Biochemist: The target is a GPW/gp25 family protein from an uncultured Shewanella species.

Target sequence: MHKSFPFQINQYGHIQEADDDKHLRDMMEQILFTIPGERVNRPEFGCGVQLLVFGSIQAEMLSVKQSMIQIELQKYLGHLMQLQAVNITAHESQLDILIRYLPFVGDQAKEVVFTR

Starting minibinder: SSDIEYFILDELEYLVEQSEDKNIYEQALKIIKNLKKIADKMPDSPIKDDFREALDKLEKYLEKKLAQ

Predicted starting complex, target first:
Amino acid sequence: MHKSFPFQINQYGHIQEADDDKHLRDMMEQILFTIPGERVNRPEFGCGVQLLVFGSIQAEMLSVKQSMIQIELQKYLGHLMQLQAVNITAHESQLDILIRYLPFVGDQAKEVVFTR
Amino acid sequence: SSDIEYFILDELEYLVEQSEDKNIYEQALKIIKNLKKIADKMPDSPIKDDFREALDKLEKYLEKKLAQ
């Protein structure tokens, strides 16, 4: 049940906001880490961010991927949230992807970090 | 490896093809600027030339779309 079930301002808003935020984070994870081609019916879906660790990690490549993630998140989730920042930090063989966003349900900026 | 550059270019072309949003076209132009810097660091080769040509072609397409 990813669309709002009956929305009530205060009581259902808090419960619905928590469920909606988990749904947003789950969708962000799918967008970031699905490798294009993995989904037979949607072969172009996904950023495959984890593939960055197999190439030479240059500042320009991190910037490119941050911008592409911003576009993809806006495309799929822009009707549910205002995207505020995407930052990729690479160290050793690990990537941290920070997403700062403002869900339209609720009025408080949120931050999530995905590590791979 | 050259595989990651091909992958990135394919992703960018797809994003542009699926959009009619001028803000996305403007962001794609910024992405192309950075991809050109990456291309300039590649060894001279037909692969570099093909990659650069594809970037120039996409850039021209985006500039045309933004002028409409």
């Amino acid at each position: 049940m990813h669309k709002s079930f009956p929305f009530q301002i205060n009581q259902y808003g808090h419960i619905q906001e928590a469920d909606d935020d988990k749904h947003l984070r789950d969708m962000m994870e799918q967008i970031l880490f699905t490798i294009p081609g993995e989904r037979v019916n949607r072969p172009e879906f996904g950023c495959g961010v984890q593939l960055l660790v197999f190439g030479s990690i240059q500042a320009e490549m991190l910037s490119v991927k941050q911008s592409m993630i911003q576009i993809e998140l806006q495309k799929y989730l822009g009707h549910l949230m205002q995207l505020q920042a995407v930052n990729i930090t690479a160290h050793e063989s690990q990537l941290d992807i920070l997403i700062r966003y403002l869900p339209f349900v609720g009025d408080q900026a949120k931050e999530v970090v995905f590590t791979r | 490896s050259s595989d990651i550059e091909y992958f990135i270019l394919d992703e960018l072309e797809y994003l542009v093809e699926q959009s009619e949003d001028k803000n996305i076209y403007e962001q794609a132009l910024k992405i192309i600027k950075n991809l050109k810097k990456i291309a300039d660091k590649m060894p001279d080769s037909p692969i570099k030339d093909d990659f650069r040509e594809a970037l120039d072609k996409l850039e021209k397409y985006l500039e045309k779309k933004l002028a409409q």

Structural biologist: The structures and effects on binding are a prediction model's presumably reasonable guesses, not measurements.

Biochemist: The first step is Ile24→Gly, in the binder's second helix. What happens?

Structural biologist: Binding becomes far less likely, by the model. Ile24 rests against target Ile71, and with glycine the binder has no reliable placement. Glycine removes that hydrophobic contact and may also loosen the helix. We keep isoleucine.

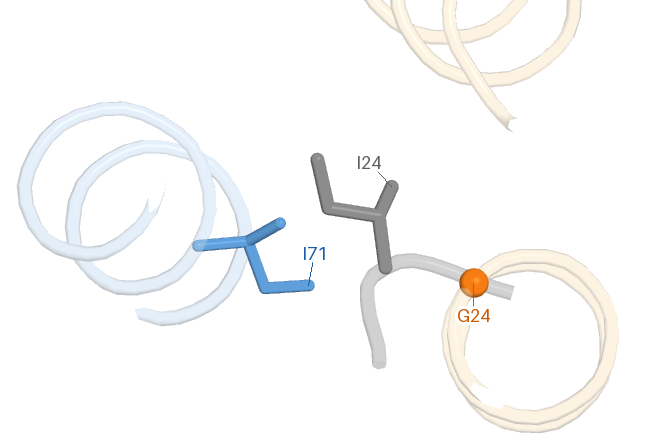
Ile24→Gly beside target Ile71, with the old side chain gray, the new one orange and target residues blue. Each close-up shows one of several predicted models, with close polar atoms joined by dashes; some don't hold up in repeat predictions, and the text doesn't count them.

Biochemist: What about Glu11→Arg/Leu15→Phe, in the first helix?

Structural biologist: The pair is expected to help, and becomes the working design. Glu11 pairs with target Lys65 and touches Met68. Arginine instead forms a salt bridge with target Glu72, hydrogen-bonds to the backbone of Glu44 and Gly46, and meets Pro36. Phe15 keeps leucine's contacts with target Ile71 and Glu72, adding Met68 and Lys75. Arginine's reach and charge seem suited to this acidic patch, but either change could be responsible.

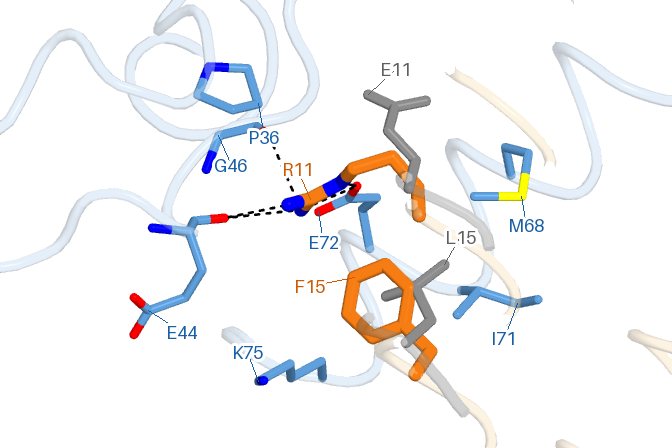
Glu11→Arg/Leu15→Phe with target Pro36, Glu44, Gly46, Met68, Ile71, Glu72 and Lys75.

Biochemist: And Asn34→His/Leu35→Lys, in the second helix?

Structural biologist: Predicted binding is much weaker, with no dependable arrangement, so both are dropped. Asn34 touches target Glu60 and hydrogen-bonds to Ser63, while Leu35 covers Val64. A charge against that valine is plausibly costly, though histidine may contribute.

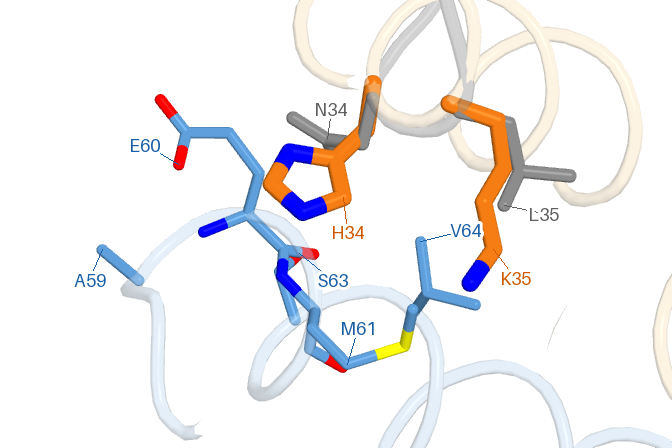
Asn34→His/Leu35→Lys overlaid on the earlier pose, near target Glu60, Ser63 and Val64.

Biochemist: How does Ile4→Trp fare, near the start of the first helix?

Structural biologist: It is expected to hurt, so isoleucine stays. Ile4 lies against target Leu51 and Leu52. Tryptophan keeps Leu52 but trades Leu51 for Met61 and Lys65, and binder Leu12 loses target Met68. The large ring may be nudging the helix out of place.

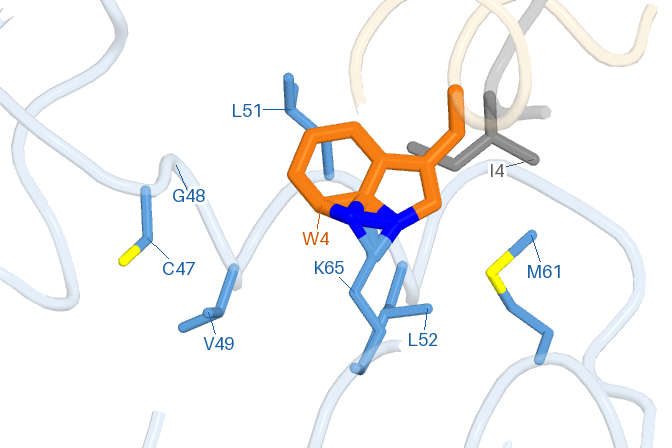
Ile4→Trp among target Leu51, Leu52, Met61 and Lys65.

Biochemist: Suppose we take Asn34→Tyr/Lys41→Tyr.

Structural biologist: That variant is much less likely to bind, by the model, and is set aside. Tyr34 lies across target Glu60, Ser63 and Val64 without asparagine's hydrogen bond to Ser63. Tyr41 leans on target Gln58, giving up lysine's hydrogen bond to it and salt bridge to Glu60. Rings may suit this polar patch poorly, but I can't divide the blame.

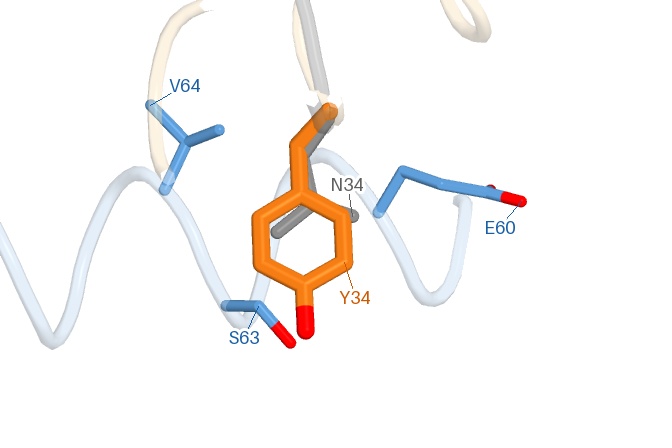
Asn34→Tyr with target Glu60, Ser63 and Val64.

Biochemist: What does Lys41→Asp do by itself?

Structural biologist: Predicted binding is about the same, and lysine stays. Aspartate only grazes target Gln58, losing both the hydrogen bond and the Glu60 salt bridge, while binder Arg11 gains a salt bridge to target Glu44. Lysine's links appear dispensable, perhaps because water competes for them.

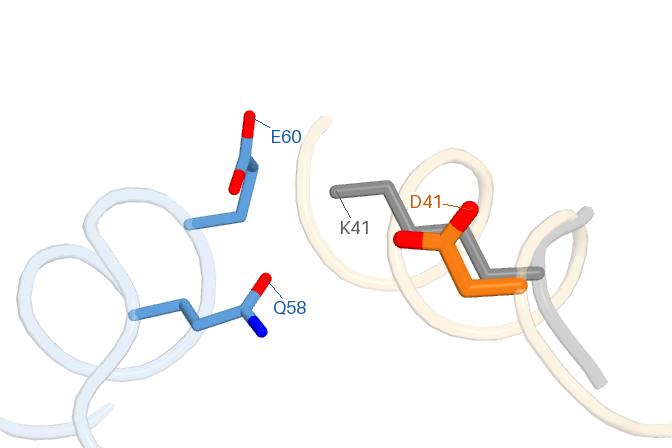
Lys41→Asp near target Gln58 and Glu60.

Biochemist: Next is Arg11→Gly/Lys41→Arg.

Structural biologist: Together they are expected to hurt badly, and neither is kept. The model finds no convincing complex. Arginine at 41 preserves the charge facing target Glu60, whereas glycine at 11 has nothing to offer target Glu72 or the Glu44 and Gly46 backbone. I suspect the glycine.

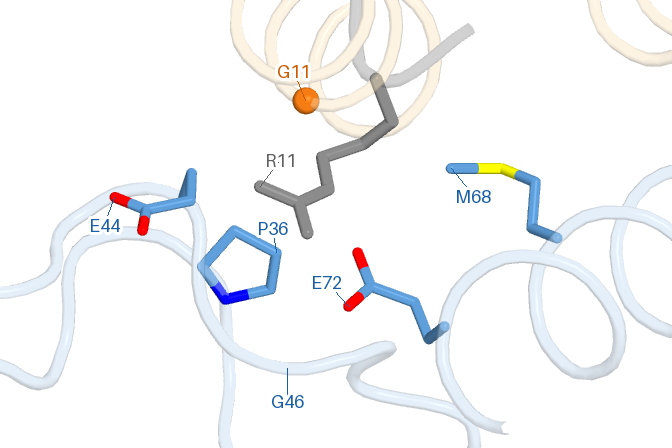
Arg11→Gly with target Pro36, Glu44, Gly46, Met68 and Glu72.

Biochemist: And Arg11→Asn/Asn34→Glu?

Structural biologist: Again the design is predicted to bind far more weakly, with its position uncertain. Asparagine is probably too short to span arginine's partners, and is uncharged. Glu34 would bring a negative charge beside target Glu60, where Asn34 sits. Either could matter, and both are discarded.

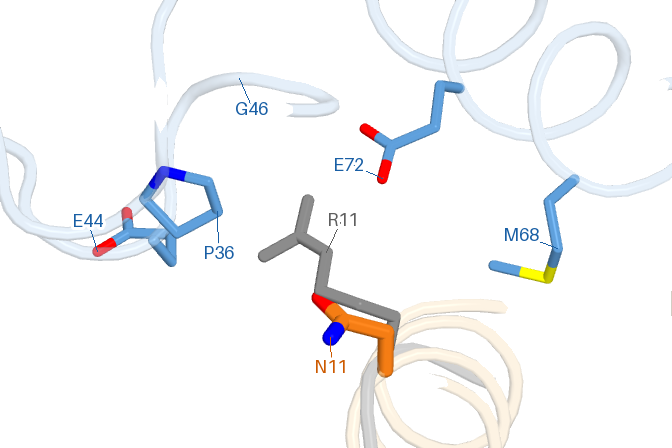
Arg11→Asn overlaid on the earlier pose, near target Glu44, Gly46 and Glu72.

Biochemist: What comes of Ile4→Leu/Ile8→Val?

Structural biologist: The pair is expected to make little difference and isn't adopted. Leu4 keeps target Leu52 and exchanges Leu51 for Met61. Ile8 sits against target Met61, Val64 and Met68, which the shorter valine only brushes. Elsewhere, binder Arg11 gains target Glu44, Asn34 loses Glu60, and Lys41 loses its hydrogen bond to Gln58. This hydrophobic patch seems to tolerate modest aliphatic swaps.

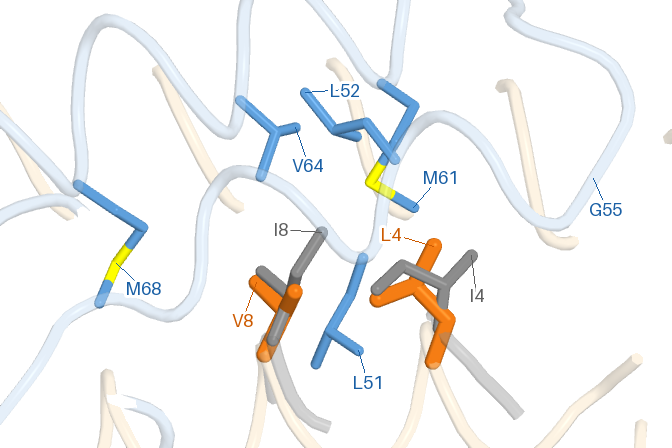
Ile4→Leu/Ile8→Val with target Leu51, Leu52, Met61, Val64 and Met68.

Biochemist: What about Lys41→Arg alone?

Structural biologist: Binding is about as likely as before, by the model, so we retain lysine. Arginine preserves the hydrogen bond to target Gln58 and the salt bridge to Glu60, and lies closer against Gln58. That points to losing Arg11 as the trouble in Arg11→Gly/Lys41→Arg.

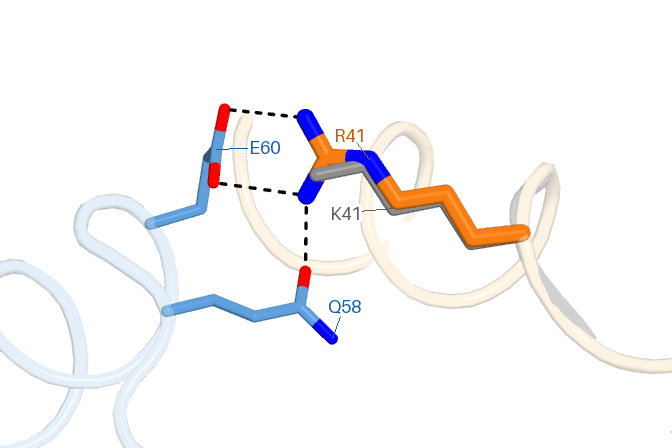
Lys41→Arg with target Gln58 and Glu60.

Biochemist: How about Phe15→Leu/Ile31→Val, one in each helix?

Structural biologist: This is predicted to bind more tightly, and becomes the working design. Leu15 gives up target Met68 but holds Ile71, Glu72 and Lys75. Val31 touches target Val64, Ser67 and Met68, as isoleucine does. Binder Arg11 gains target Met68 and Ile24 gains Gln74, while Ile4 loses Leu51, and Phe7 and Arg11 lose Pro36. Smaller side chains may let the helices settle better, though neither change is isolated. The ring at 15 appears unnecessary.

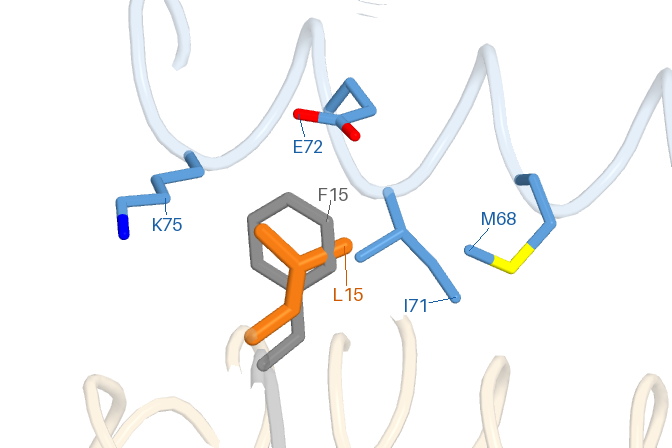
Phe15→Leu with target Met68, Ile71, Glu72 and Lys75.

Biochemist: Then Phe7→Tyr/Val31→Tyr?

Structural biologist: By the model, binding is far less likely, and no clear pose emerges. Binder Phe7 has no steady partner, but Val31 sits right against the target helix bearing Val64, Ser67 and Met68. Tyrosine probably overfills that space, although position 7 could contribute. Neither goes forward.

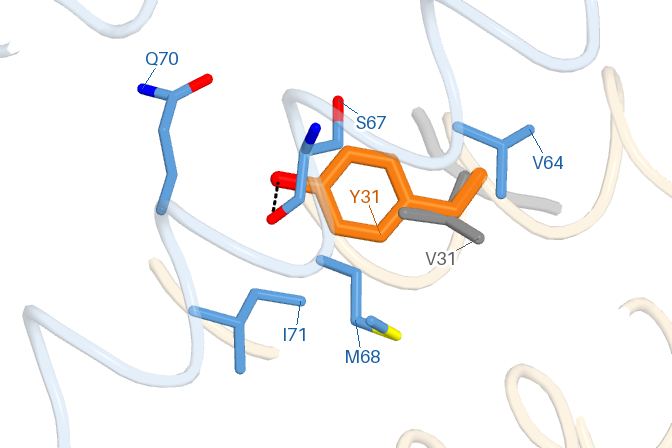
Val31→Tyr near target Val64, Ser67, Met68, Gln70 and Ile71.

Biochemist: What does Ala28→Val do, in the second helix?

Structural biologist: It is expected to hurt, and alanine remains. Both side chains just skim target Ile71. However, binder Leu12 loses target Met68, Ile24 loses Gln74 and Val31 loses Ser67. In exchange, binder Phe7 and Arg11 regain target Pro36, and Tyr14 hydrogen-bonds to Lys75. The branched side chain may shift how the binder's helices sit.

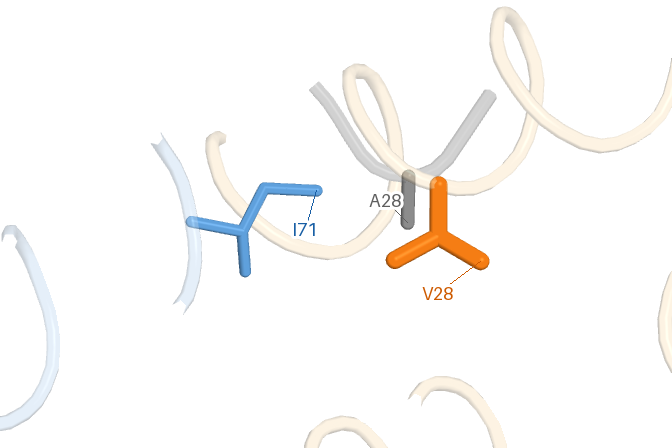
Ala28→Val beside target Ile71.

Biochemist: And its neighbor, Gln27→Asn?

Structural biologist: Predicted binding hardly moves, so glutamine stays. Gln27 touches target Gln70 and Ile71, and the shorter asparagine reaches only Ile71. The Gln70 contact seems to add little here.

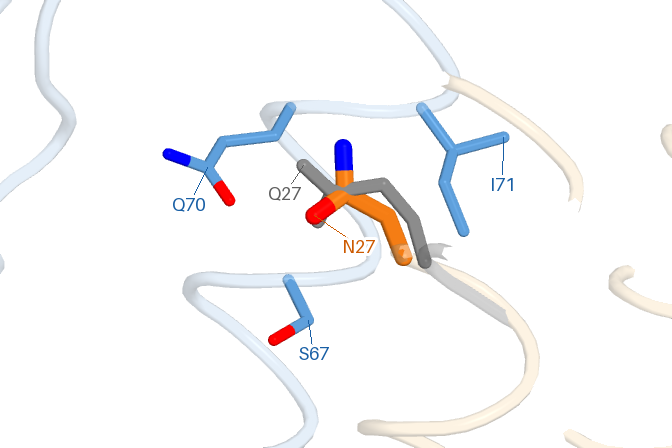
Gln27→Asn with target Ser67, Gln70 and Ile71.

Biochemist: Now Leu12→Val/Ala28→Trp.

Structural biologist: The result is predicted to bind much more weakly, without a trustworthy pose, and is dropped. Valine may fall short of target Met68, which Leu12 contacts. Tryptophan adds great bulk near target Ile71, where even valine at 28 is unfavorable. Crowding is plausible, but the effects aren't separated.

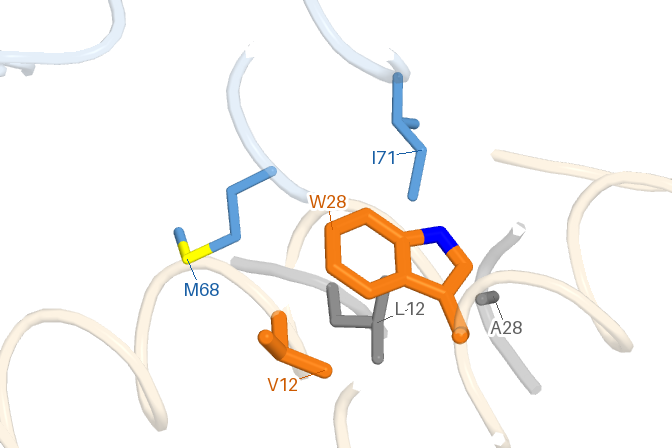
Leu12→Val/Ala28→Trp near target Met68 and Ile71.

Biochemist: What happens with Ile8→Thr/Arg11→Glu?

Structural biologist: They are expected to hurt severely, and we keep neither. The binder has no settled position. Threonine puts a hydroxyl where Ile8 meets target Met61, Val64 and Met68. Glutamate can't replace arginine's backbone hydrogen bonds or its salt bridge to target Glu72. Still, the starting design docks with Glu11, so charge reversal may not be the whole explanation.

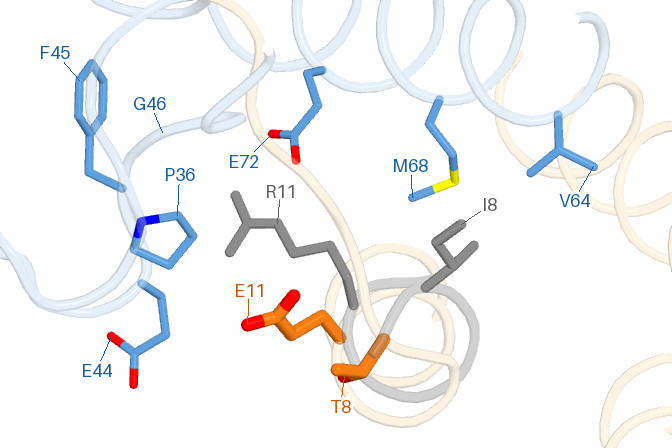
Ile8→Thr/Arg11→Glu overlaid on the earlier pose, near target Glu44, Gly46, Val64, Met68 and Glu72.

Biochemist: And Ile4→Glu/Leu12→Arg?

Structural biologist: Binding is much less likely, by the model, which can't place the binder with confidence. Ile4 now only brushes target Met61, while Leu12 rests on Met68. Both changes bring charge to a hydrophobic surface, probably at the cost of shedding bound water. The working design stands.

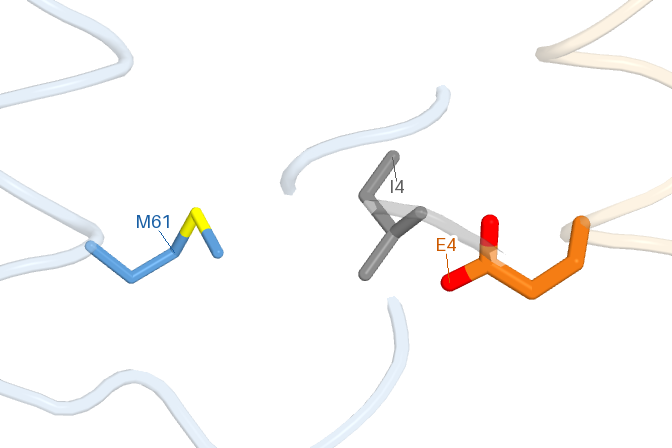
Ile4→Glu overlaid on the earlier pose, near target Met61.

Biochemist: What about Asn23→Phe, early in the second helix?

Structural biologist: Tighter binding is predicted, and this becomes the working design. Asn23 has no lasting contact with the target, whereas phenylalanine lies against target Gln70 and Gln74. Glutamines offer methylene groups and flat amides for a ring to rest on, so the gain probably comes from extending the interface.

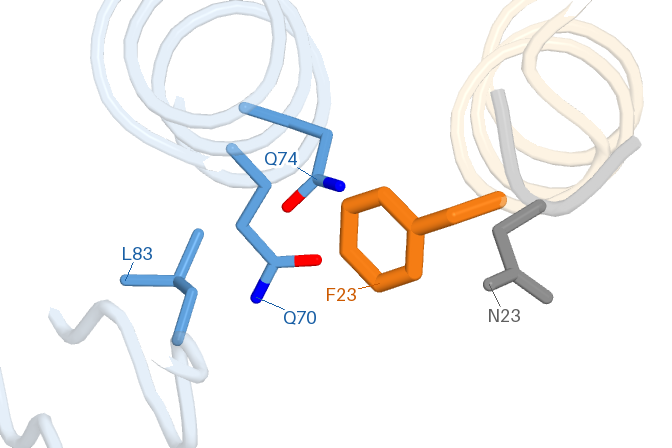
Asn23→Phe with target Gln70, Gln74 and Leu83.

Biochemist: How does Ala28→Val/Lys37→Arg fare?

Structural biologist: The pair is expected to hurt a great deal and isn't kept. Val28 still skims target Ile71, and Arg37 touches Glu60 as lysine does. Binder Asn34 gains a hydrogen bond to target Ser63, but Asp21 loses its bond to Gln74, and Ile24 loses Gln74 and Lys75. Valine's earlier showing makes it a suspect, though the contacts don't fully explain so large a drop.

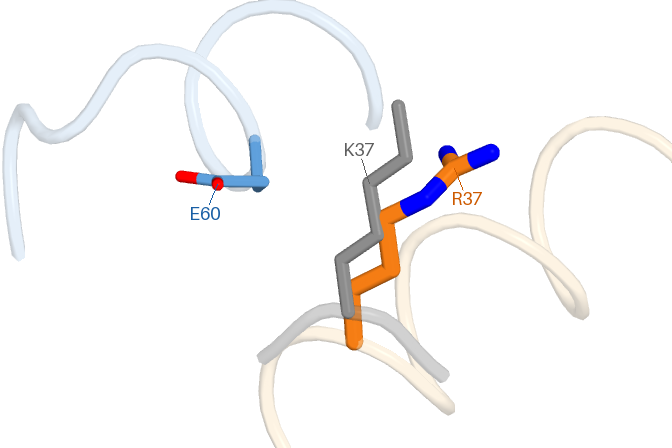
Lys37→Arg beside target Glu60.

Biochemist: Which design comes out best overall?

Structural biologist: The one carrying Glu11→Arg/Asn23→Phe/Ile31→Val, with position 15 back to leucine. It is far more likely to bind than the start, by the model, and its predicted interface is confident.

Final sequence: SSDIEYFILDRLEYLVEQSEDKFIYEQALKVIKNLKKIADKMPDSPIKDDFREALDKLEKYLEKKLAQ

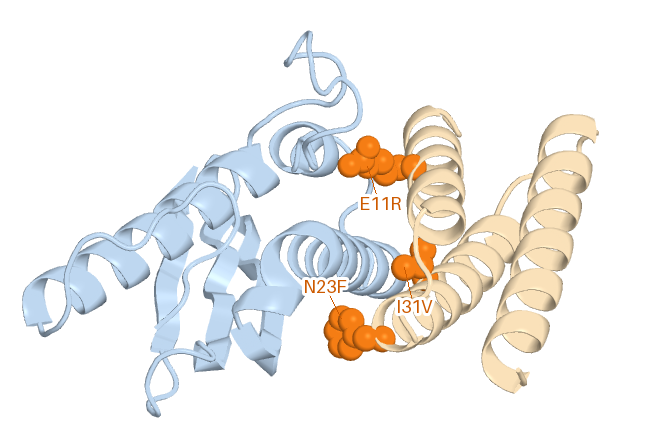
The final complex, with the target pale blue, the binder pale orange and side chains that differ from the start as orange spheres.

Biochemist: So what does this target want from a binder?

Structural biologist: The predictions favor two helices presenting moderately sized aliphatic side chains to target Leu52, Met61, Val64, Met68 and Ile71. Binder Ile4, Ile8, Leu12, Leu15, Ile24, Val31, Leu35 and Ile38 supply that surface. Around it, they favor arginine at 11, reaching target Glu72 and the Glu44 and Gly46 backbone, an aromatic ring at 23 over target Gln70 and Gln74, and a small alanine at 28. Position 41 tolerates either charge, and 27 accepts a shorter amide.

They disfavor glycine at 11 or 24, tryptophan at 4 and extra bulk at 28. On evidence from paired changes only, they also argue against tyrosine at 31, replacing Asn34, and polar or charged side chains in the binder's hydrophobic face.